The target is Surface-adhesin protein E-like domain-containing protein, from Pseudorhodoferax.

Target sequence: MKLHAWAWGAVLSVAQATTTPWLTVAGDPADPLADTIQVNPLFVLKDGPRRTMEVRVSRSEERTSTDGIRFRSFHGLVAFDCEARVARFVSSQFYSAPLWRGPGTQMDYPLTVWRPVEFRGFQPNPRDRVVQAACSP

Starting minibinder sequence: SFQEIFKKVLQKFKEYRKKFKGNPKKKQLALKFYRKIIQFARKALEKVEKDPSLADKELKKFLEEVDKEFEELKKKVEKLK

Structure prediction before any mutation:
């Protein structure tokens, strides 16, 4: 069964504009020198106690990932376990520029490889707010 | 709305994914598919925000991109045990 077959019968001719809703948890997305974290809770994949949500981070200075990638910002897909209240990266696109600009380097993380989401260097640390955003009913 | 269509796409995807229980390789492929679907949706919504008259065009493009990626997912899943 193809996805598009049912969707064509439901196509709407409505010019309803919606902004892509990045929720700012920390920082300032207009300031490339700010340490900024944003999440997208409107496109959360829910699966029982598990959630998959986008998280993106822009840093005030260059950082190096666990994989040795030098970056100023990244846009990741994060898997949450809402019972254990832990989070891990599923994939990430790393940018050498702040605010997710320019070409990126894609990394995919096997589900068997632990890449925790910890937000080191943020004060206050927004981890609980990010988990709450993903785990809200 | 676009969000309602996106939710319907996700519902069909979740029904398909039920066949993957216990298979981490298939689950990983599913998450890559989901990442791409979000990217397609974001591109469409950003264009419609700037020009609402493009809504039907961008919805059609989104559904075509989703269908293409779903066929690729099925092919990759069929190659796994």
């Amino acid at each position: 069964m193809k996805l598009h077959a049912w969707a064509w019968g439901a196509v709407l001719s409505v010019a309803q504009a919606t902004t892509t809703p990045w929720l700012t948890v920390a920082g300032d997305p207009a300031d490339p020198l700010a340490d900024t974290i944003q999440v997208n809770p409107l496109f959360v994949l829910k699966d029982g106690p598990r959630r998959t949500m986008e998280v993106r981070v822009s840093r005030s200075e260059e950082r190096t990932s666990t994989d040795g990638i030098r970056f100023r910002s990244f846009h990741g897909l994060v898997a949450f376990d809402c019972e254990a209240r832990v989070a891990r990266f599923v994939s990430s696109q790393f940018y050498s520029a702040p605010l997710w600009r320019g070409p990126g380097t894609q990394m995919d993380y096997p589900l068997t490889v632990w890449r925790p989401v910890e937000f080191r260097g943020f004060q206050p640390n927004p981890r609980d707010r990010v988990v709450q955003a993903a785990c809200s009913p | 709305s676009f969000q309602e269509i996106f939710k319907k796409v996700l519902q069909k995807f979740k029904e398909y994914r039920k066949k993957f229980k216990g298979n981490p390789k298939k689950k990983q492929l599913a998450l890559k598919f989901y990442r791409k679907i979000i990217q397609f949706a974001r591109k469409a919504l950003e264009k419609v925000e700037k020009d609402p008259s493009l809504a039907d065009k961008e919805l059609k493009k989104f559904l075509e991109e989703v269908d293409k990626e779903f066929e690729e997912l099925k092919k990759k899943v069929e190659k796994l045990k």

All structures and binding outcomes described here are computed predictions rather than measurements.

## Mutant 1

In the starting binder, Phe6 rests on target Phe43, Leu63 meets target Ala7, and Arg35 grazes the target's strands. F6I+R35N+L63V scores far below this initial working design. No reliable binding mode emerges, and the loss cannot be assigned to one replacement.

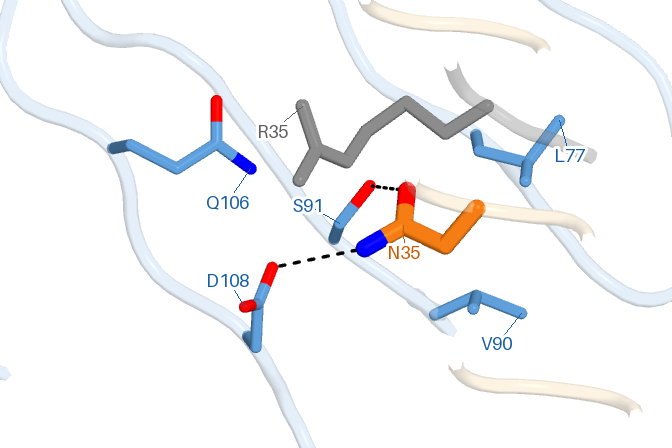
R35N near target Leu77, Ser91 and Asp108, with the old side chain gray, the new one orange and target residues blue. Dashes in these pictures mark polar contacts in a single prediction; some don't hold up in repeat predictions, and the text doesn't count them.

## Mutant 2

K12M+Y34K+P52L alters Lys12, which touches target Met1 and Trp6, the peripheral Pro52, and Tyr34, which lies against target Leu45, Thr52 and Leu77. Predicted affinity is much lower, with no dependable pose. Placing a charged lysine on that largely nonpolar patch is one plausible cause.

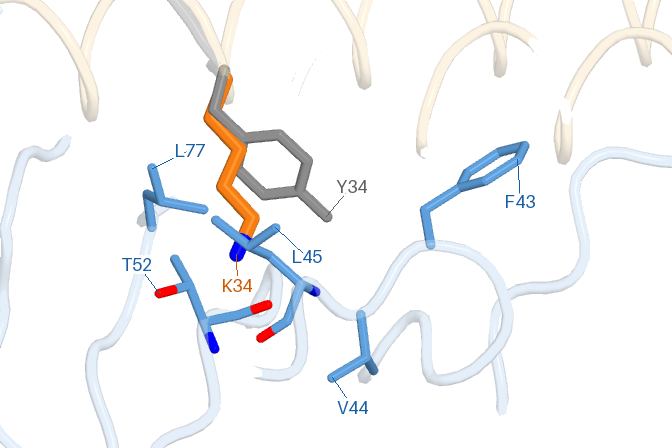
Y34K, overlaid on the earlier pose, with target Phe43, Leu45, Thr52 and Leu77.

## Mutant 3

F6D+R17I+D56E replaces the ring on target Phe43, the arginine paired with target Asp47, and a marginal aspartate. The combination is computed to be strongly unfavorable. Docking becomes uncertain, perhaps because burying a carboxylate against an aromatic ring is costly.

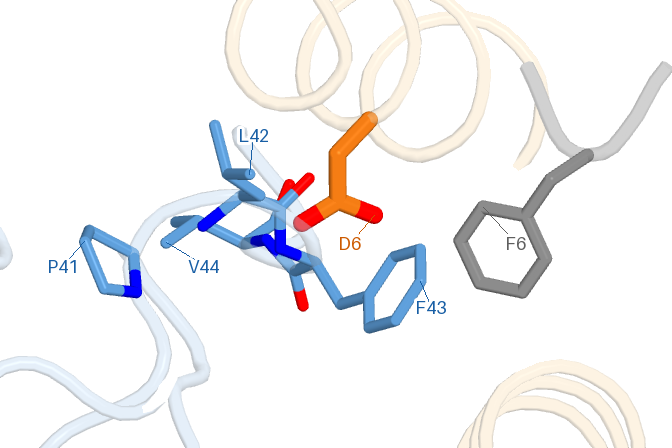
F6D, overlaid on the earlier pose, with target Leu42 and Phe43.

## Mutant 4

F6T+Q28E+L59F changes binder Phe6 together with Gln28, which hydrogen-bonds to the target backbone at Tyr109 and Leu111, and Leu59, which contacts target Val11. It is predicted to weaken binding. Without a trustworthy pose, contacts cannot explain the loss.

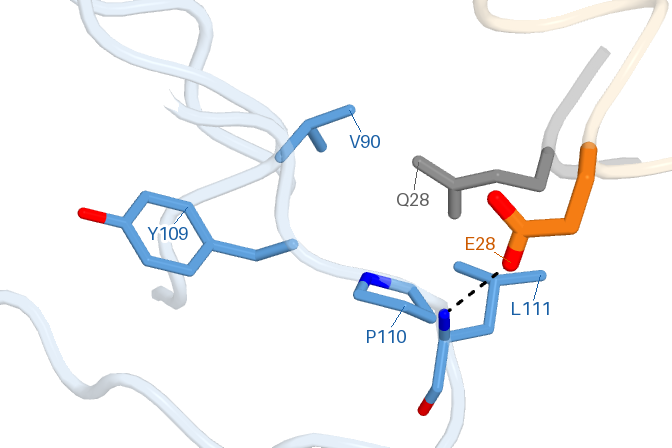
Q28E beside target Tyr109, Pro110 and Leu111.

## Mutant 5

R17K+K32A+R35K concerns three basic binder residues: Arg17 pairs with target Asp47, while Lys32 and, faintly, Arg35 touch target Asp108. Predicted affinity is essentially unchanged, and the starting sequence remains the working design. Lys17 keeps the salt bridge, and Lys35 forms one with Asp108 as Ala32 loses contact, so the effects may cancel.

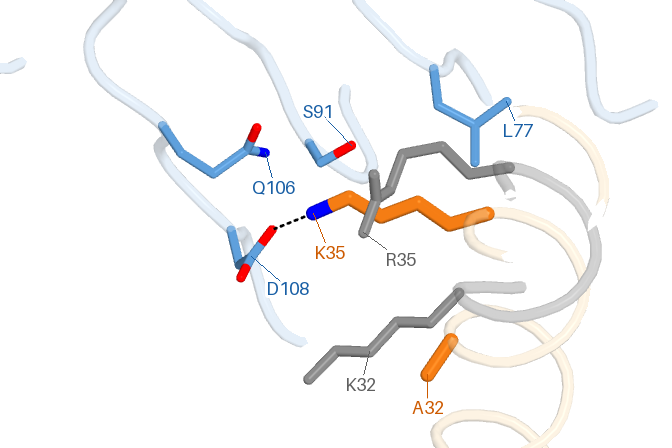
R35K and K32A with target Leu77, Ser91, Gln106 and Asp108.

## Mutant 6

Binder Pro24 skims target Leu111, Glu49 lies on target Thr19, and Ala55 meets target Ala15. P24L+E49N+A55G scores above the working design and takes its place. Leu24 packs against Leu111, Asn49 reaches target Ala17 and bonds to the Thr19 backbone, and Gly55 makes no lasting contact. Binder Lys27 also no longer sits close to the like-charged target Arg50. Added packing and hydrogen bonding may both contribute.

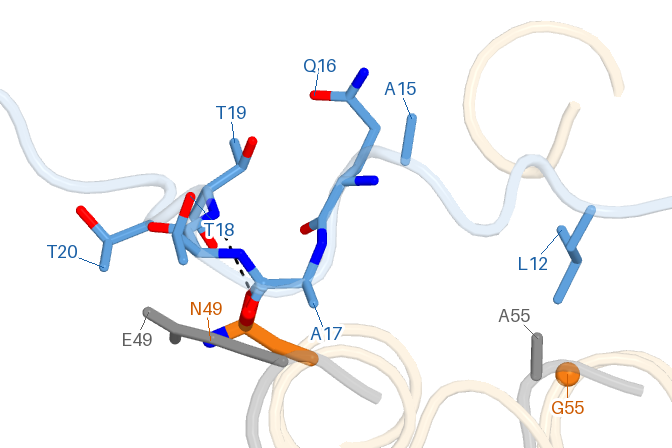
E49N and A55G near target Ala15, Ala17 and Thr19.

## Mutant 7

K14W replaces a lysine that lies along target Leu45 and bonds to the backbone of target Lys46. Predicted affinity is lower. Tryptophan leans on target Asp47 instead, and binder Lys32 loses its salt bridge to target Asp108, suggesting that the bulky ring disturbs the fit.

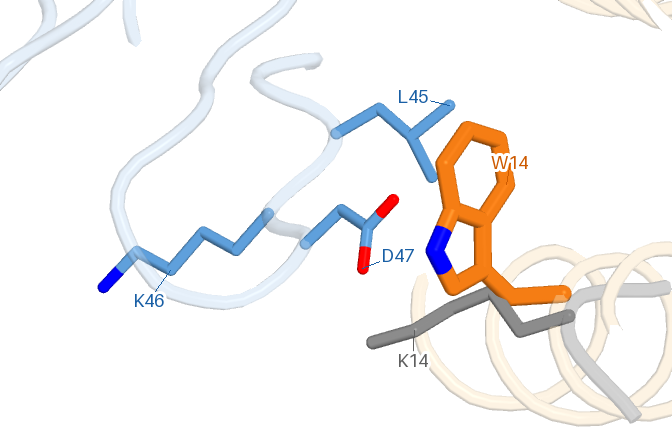
K14W with target Leu45, Lys46 and Asp47.

## Mutant 8

R42P+L63M+E71D combines two changes at marginal contacts with replacement of Arg42, which pairs with target Glu54 and touches target Pro21 and Trp22. The mutant scores far below the working design and has no convincing placement. Proline is the likeliest cause, since it removes the charge and tends to break helices.

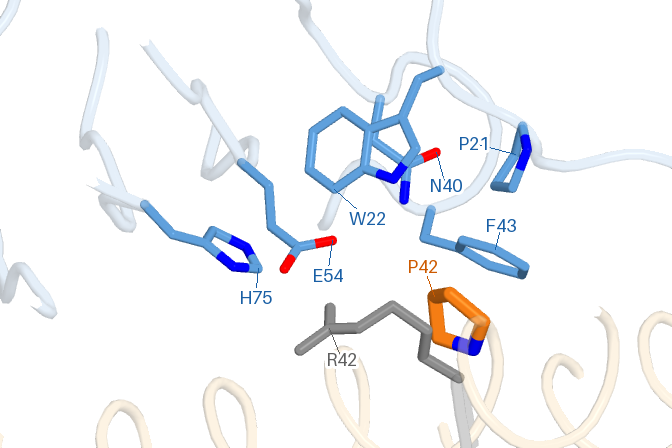
R42P near target Pro21, Trp22 and Glu54.

## Mutant 9

Binder Phe13 only brushes target Leu45. F13M is computed to be favorable and is carried forward. Methionine makes no steady contact itself, but binder Ile38 now reaches Leu45, while binder Lys14 releases target Leu45 and Lys46. The contacts do not clearly account for the gain.

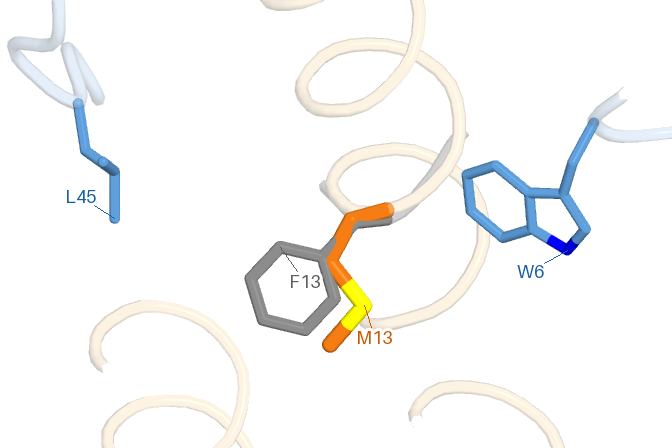
F13M with target Trp6 and Leu45.

## Mutant 10

K14G removes a side chain that now merely grazes target Asp47. It is predicted to weaken binding greatly and is not retained. Gly14 has no stable partner, and binder Ile38 and Arg42 lose target Leu45 and Pro21, respectively. The effect seems indirect, possibly reflecting how the first helix sits in this background.

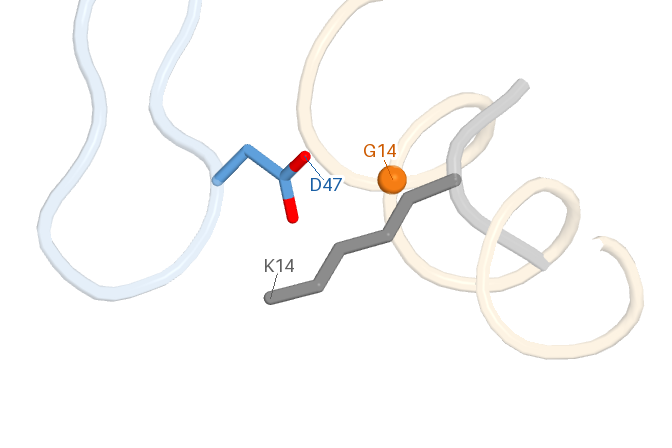
K14G beside target Asp47.

## Mutant 11

Binder Leu10 and Tyr34 both contact target Leu45, and Arg17 pairs with target Asp47. With L10N+R17M+Y34F, predicted affinity is higher, and this mutant becomes the working design. In a shifted pose, Asn10 hydrogen-bonds to the target backbone at Val44 and Lys46, Phe34 covers target Leu45 and Thr52, and Met17 gives up the salt bridge. The new backbone bonds may outweigh that loss, although no replacement is isolated.

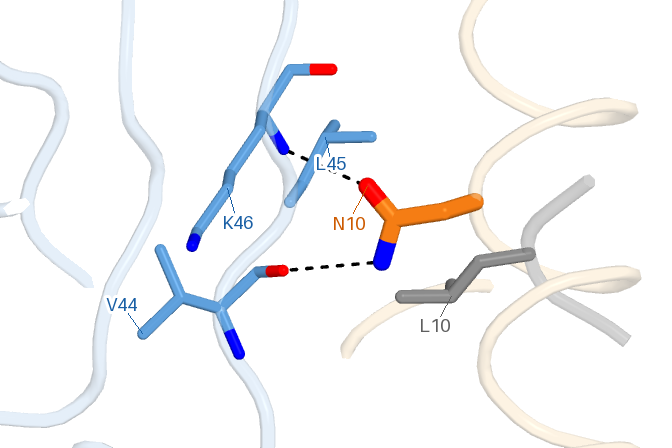
L10N alongside target Val44, Leu45 and Lys46.

## Mutant 12

A41F enlarges a small binder residue seated on target Phe43. The replacement is computed to be highly unfavorable. Phe41 keeps that contact, but the binder moves and its Asn10 loses target Leu45 and Lys46. The space probably cannot accommodate another ring.

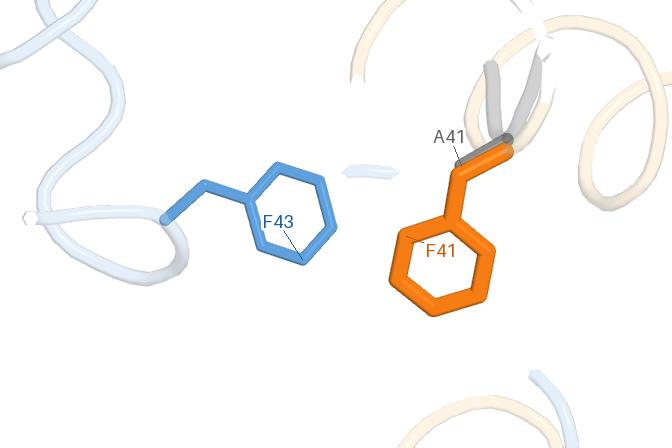
A41F at target Phe43, with the old binder superposed on the new pose.

## Mutant 13

N10L+E15K+N49Q alters the noncontacting Glu15 and two asparagines bonded to the target backbone, Asn10 at Val44 and Lys46 and Asn49 now at Thr18. Predicted affinity is far lower, and no pose is well supported. Leucine's side chain cannot form hydrogen bonds and glutamine has a longer reach, so either could be responsible.

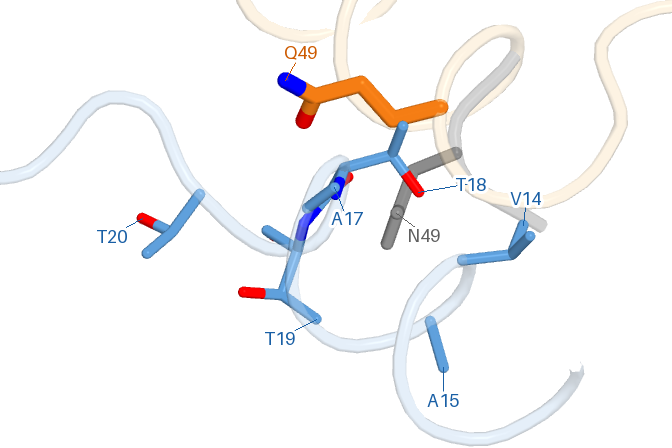
N49Q, overlaid on the earlier pose, with target Ala17, Thr18 and Thr19.

## Mutant 14

Binder Leu31 spans target Val90 and Leu111. L31I scores far below the working design. Isoleucine retains only Leu111, and the pose moves, separating binder Leu24 from target Thr112. Shape appears to matter here, since isoleucine is similarly hydrophobic but branches closer to the backbone.

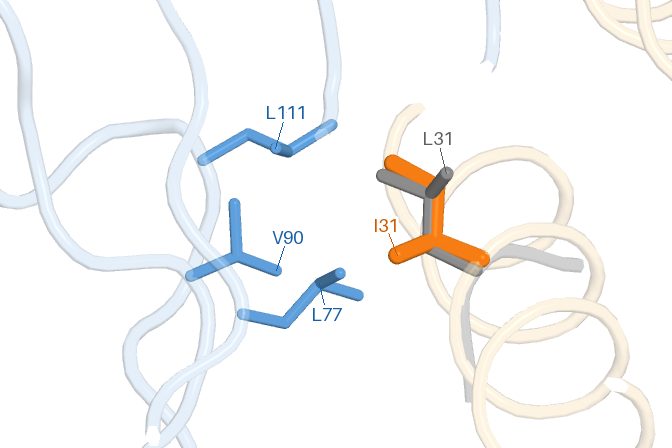
L31I near target Leu77, Val90 and Leu111, with the old binder superposed on the new pose.

## Mutant 15

F6G+K14L+K27H affects Phe6 on target Phe43, Lys14 on target Lys46 and Asp47, and Lys27 at the edge of target Leu111. It is predicted to weaken binding sharply. In the altered pose, Leu14 finds target Leu45 and His27 meets Leu111, but Gly6 loses contact and binder Asn10 releases target Val44. The new packing apparently cannot offset these losses.

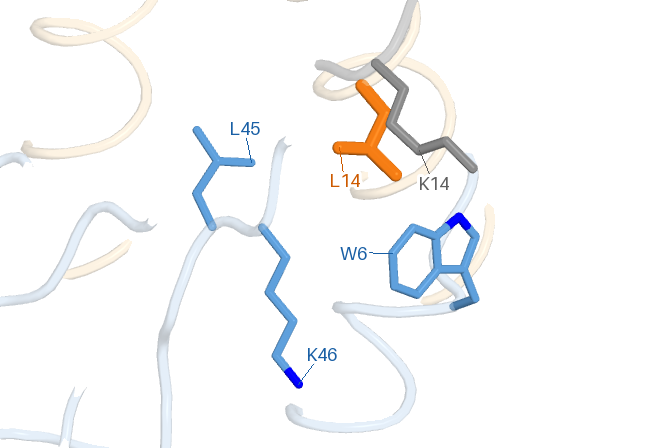
K14L near target Trp6, Leu45 and Lys46, with the old binder superposed on the new pose.

## Mutant 16

Q28L exchanges the amide bonded to the backbone of target Tyr109 and Leu111 for a hydrocarbon. Predicted affinity is much lower, and the binder has no reliable placement. Because this replacement stands alone, it suggests that those hydrogen bonds anchor the second helix.

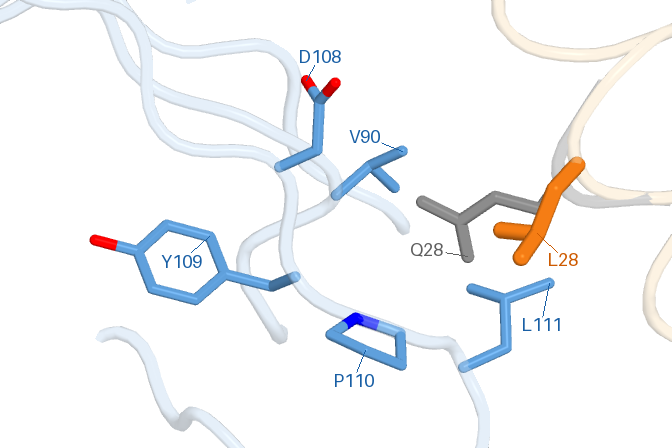
Q28L, overlaid on the earlier pose, with target Tyr109, Pro110 and Leu111.

## Mutant 17

K14G now acts on a working design in which Lys14 lies against target Lys46 and Asp47. It is predicted to strengthen binding and is kept. The binder resettles: its Phe6 gains target Leu42, and its Asn10 trades a backbone bond with Lys46 for one with Leu42 while reaching target Phe43. The contrast with mutant 10 implies that glycine's effect depends on the intervening L10N+R17M+Y34F, perhaps because Asn10 can exploit the movement.

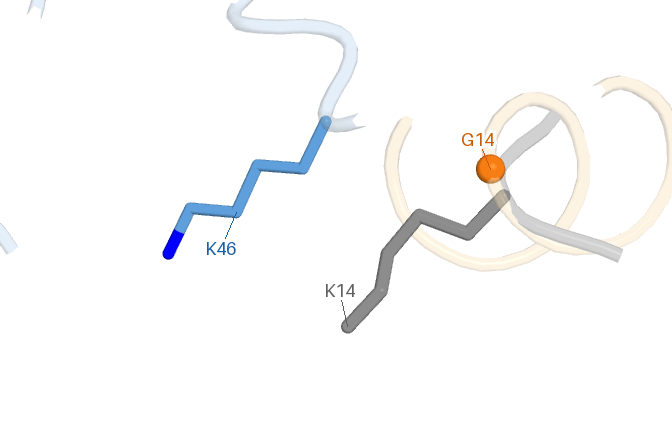
K14G beside target Lys46, with the old binder superposed on the new pose.

## Mutant 18

E4T+F6G+M13Y changes the peripheral Glu4, Phe6 on target Leu42 and Phe43, and Met13 on target Leu45. The set is computed to be strongly unfavorable. Tyr13 contacts target Leu45 and Lys46 in a displaced pose, but Gly6 scarcely reaches its partners and binder Asn10 loses its bonds to target Leu42 and Val44. Both the missing ring and the added bulk could contribute.

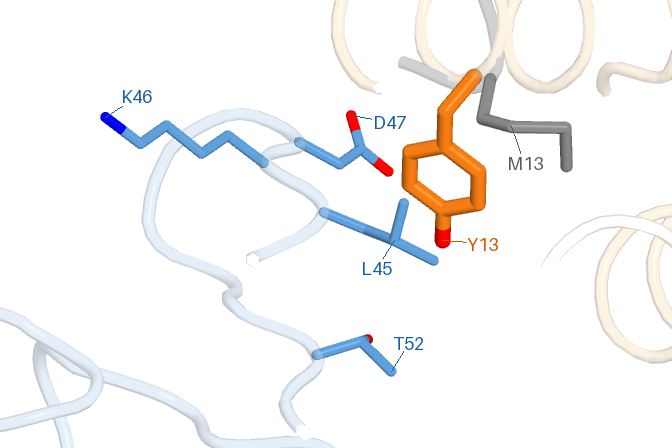
M13Y with target Leu45, Lys46, Asp47 and Thr52.

## Mutant 19

A41G removes the methyl group resting on target Phe43. It scores about level with the working design, which keeps alanine. Gly41 hardly contacts the ring, while binder Arg42 gains target Pro21 and Trp22, possibly in compensation.

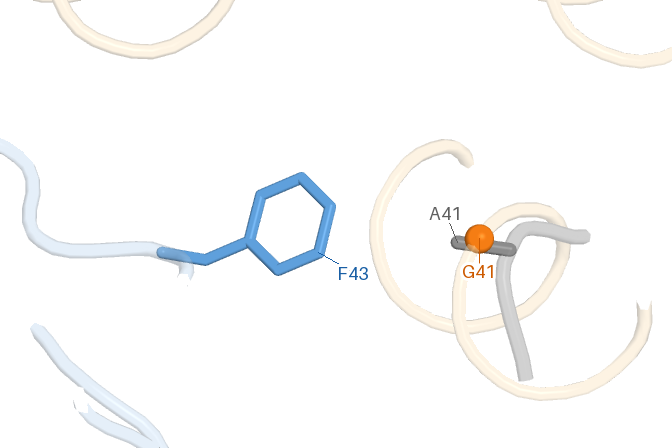
A41G beside target Phe43.

## The resulting design

The best design is mutant 17, which carries L10N+F13M+K14G+R17M+P24L+Y34F+E49N+A55G and has far higher predicted affinity than the start.

Final sequence: SFQEIFKKVNQKMGEYMKKFKGNLKKKQLALKFFRKIIQFARKALEKVNKDPSLGDKELKKFLEEVDKEFEELKKKVEKLK

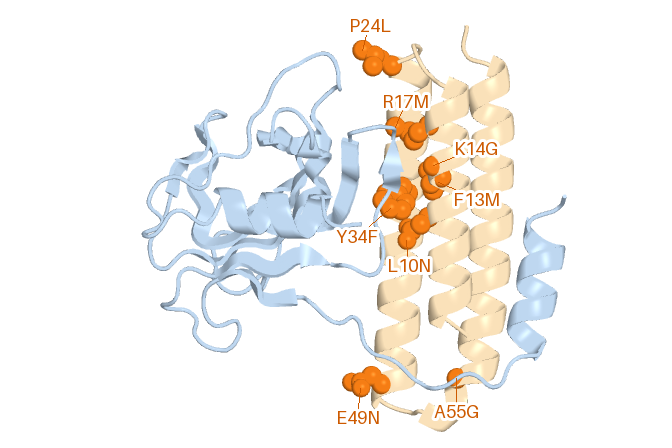
The whole final complex, with the target pale blue, the binder pale orange and side chains that differ from the start as orange spheres.

The predictions favor a binder that covers target Leu42, Phe43 and Leu45 with nonpolar side chains: phenylalanines at 6 and 34, methionine at 13, isoleucine at 38 and a small residue at 41. At target Leu111 they favor leucine at binder position 31 and, less certainly, at 24. Amides fasten these patches to the target backbone, Gln28 at Leu111 and Asn10 at Leu42 and Val44, while binder Arg42 and a basic residue at 35 complement target Glu54 and Asp108.

Single replacements argue against a ring at 41, isoleucine at 31, leucine at 28 and tryptophan at 14. Evidence against losing Phe6, charging position 34 or placing proline at 42 comes only from combined replacements. Glycine at 14 is favored only in the background containing Asn10, Met17 and Phe34.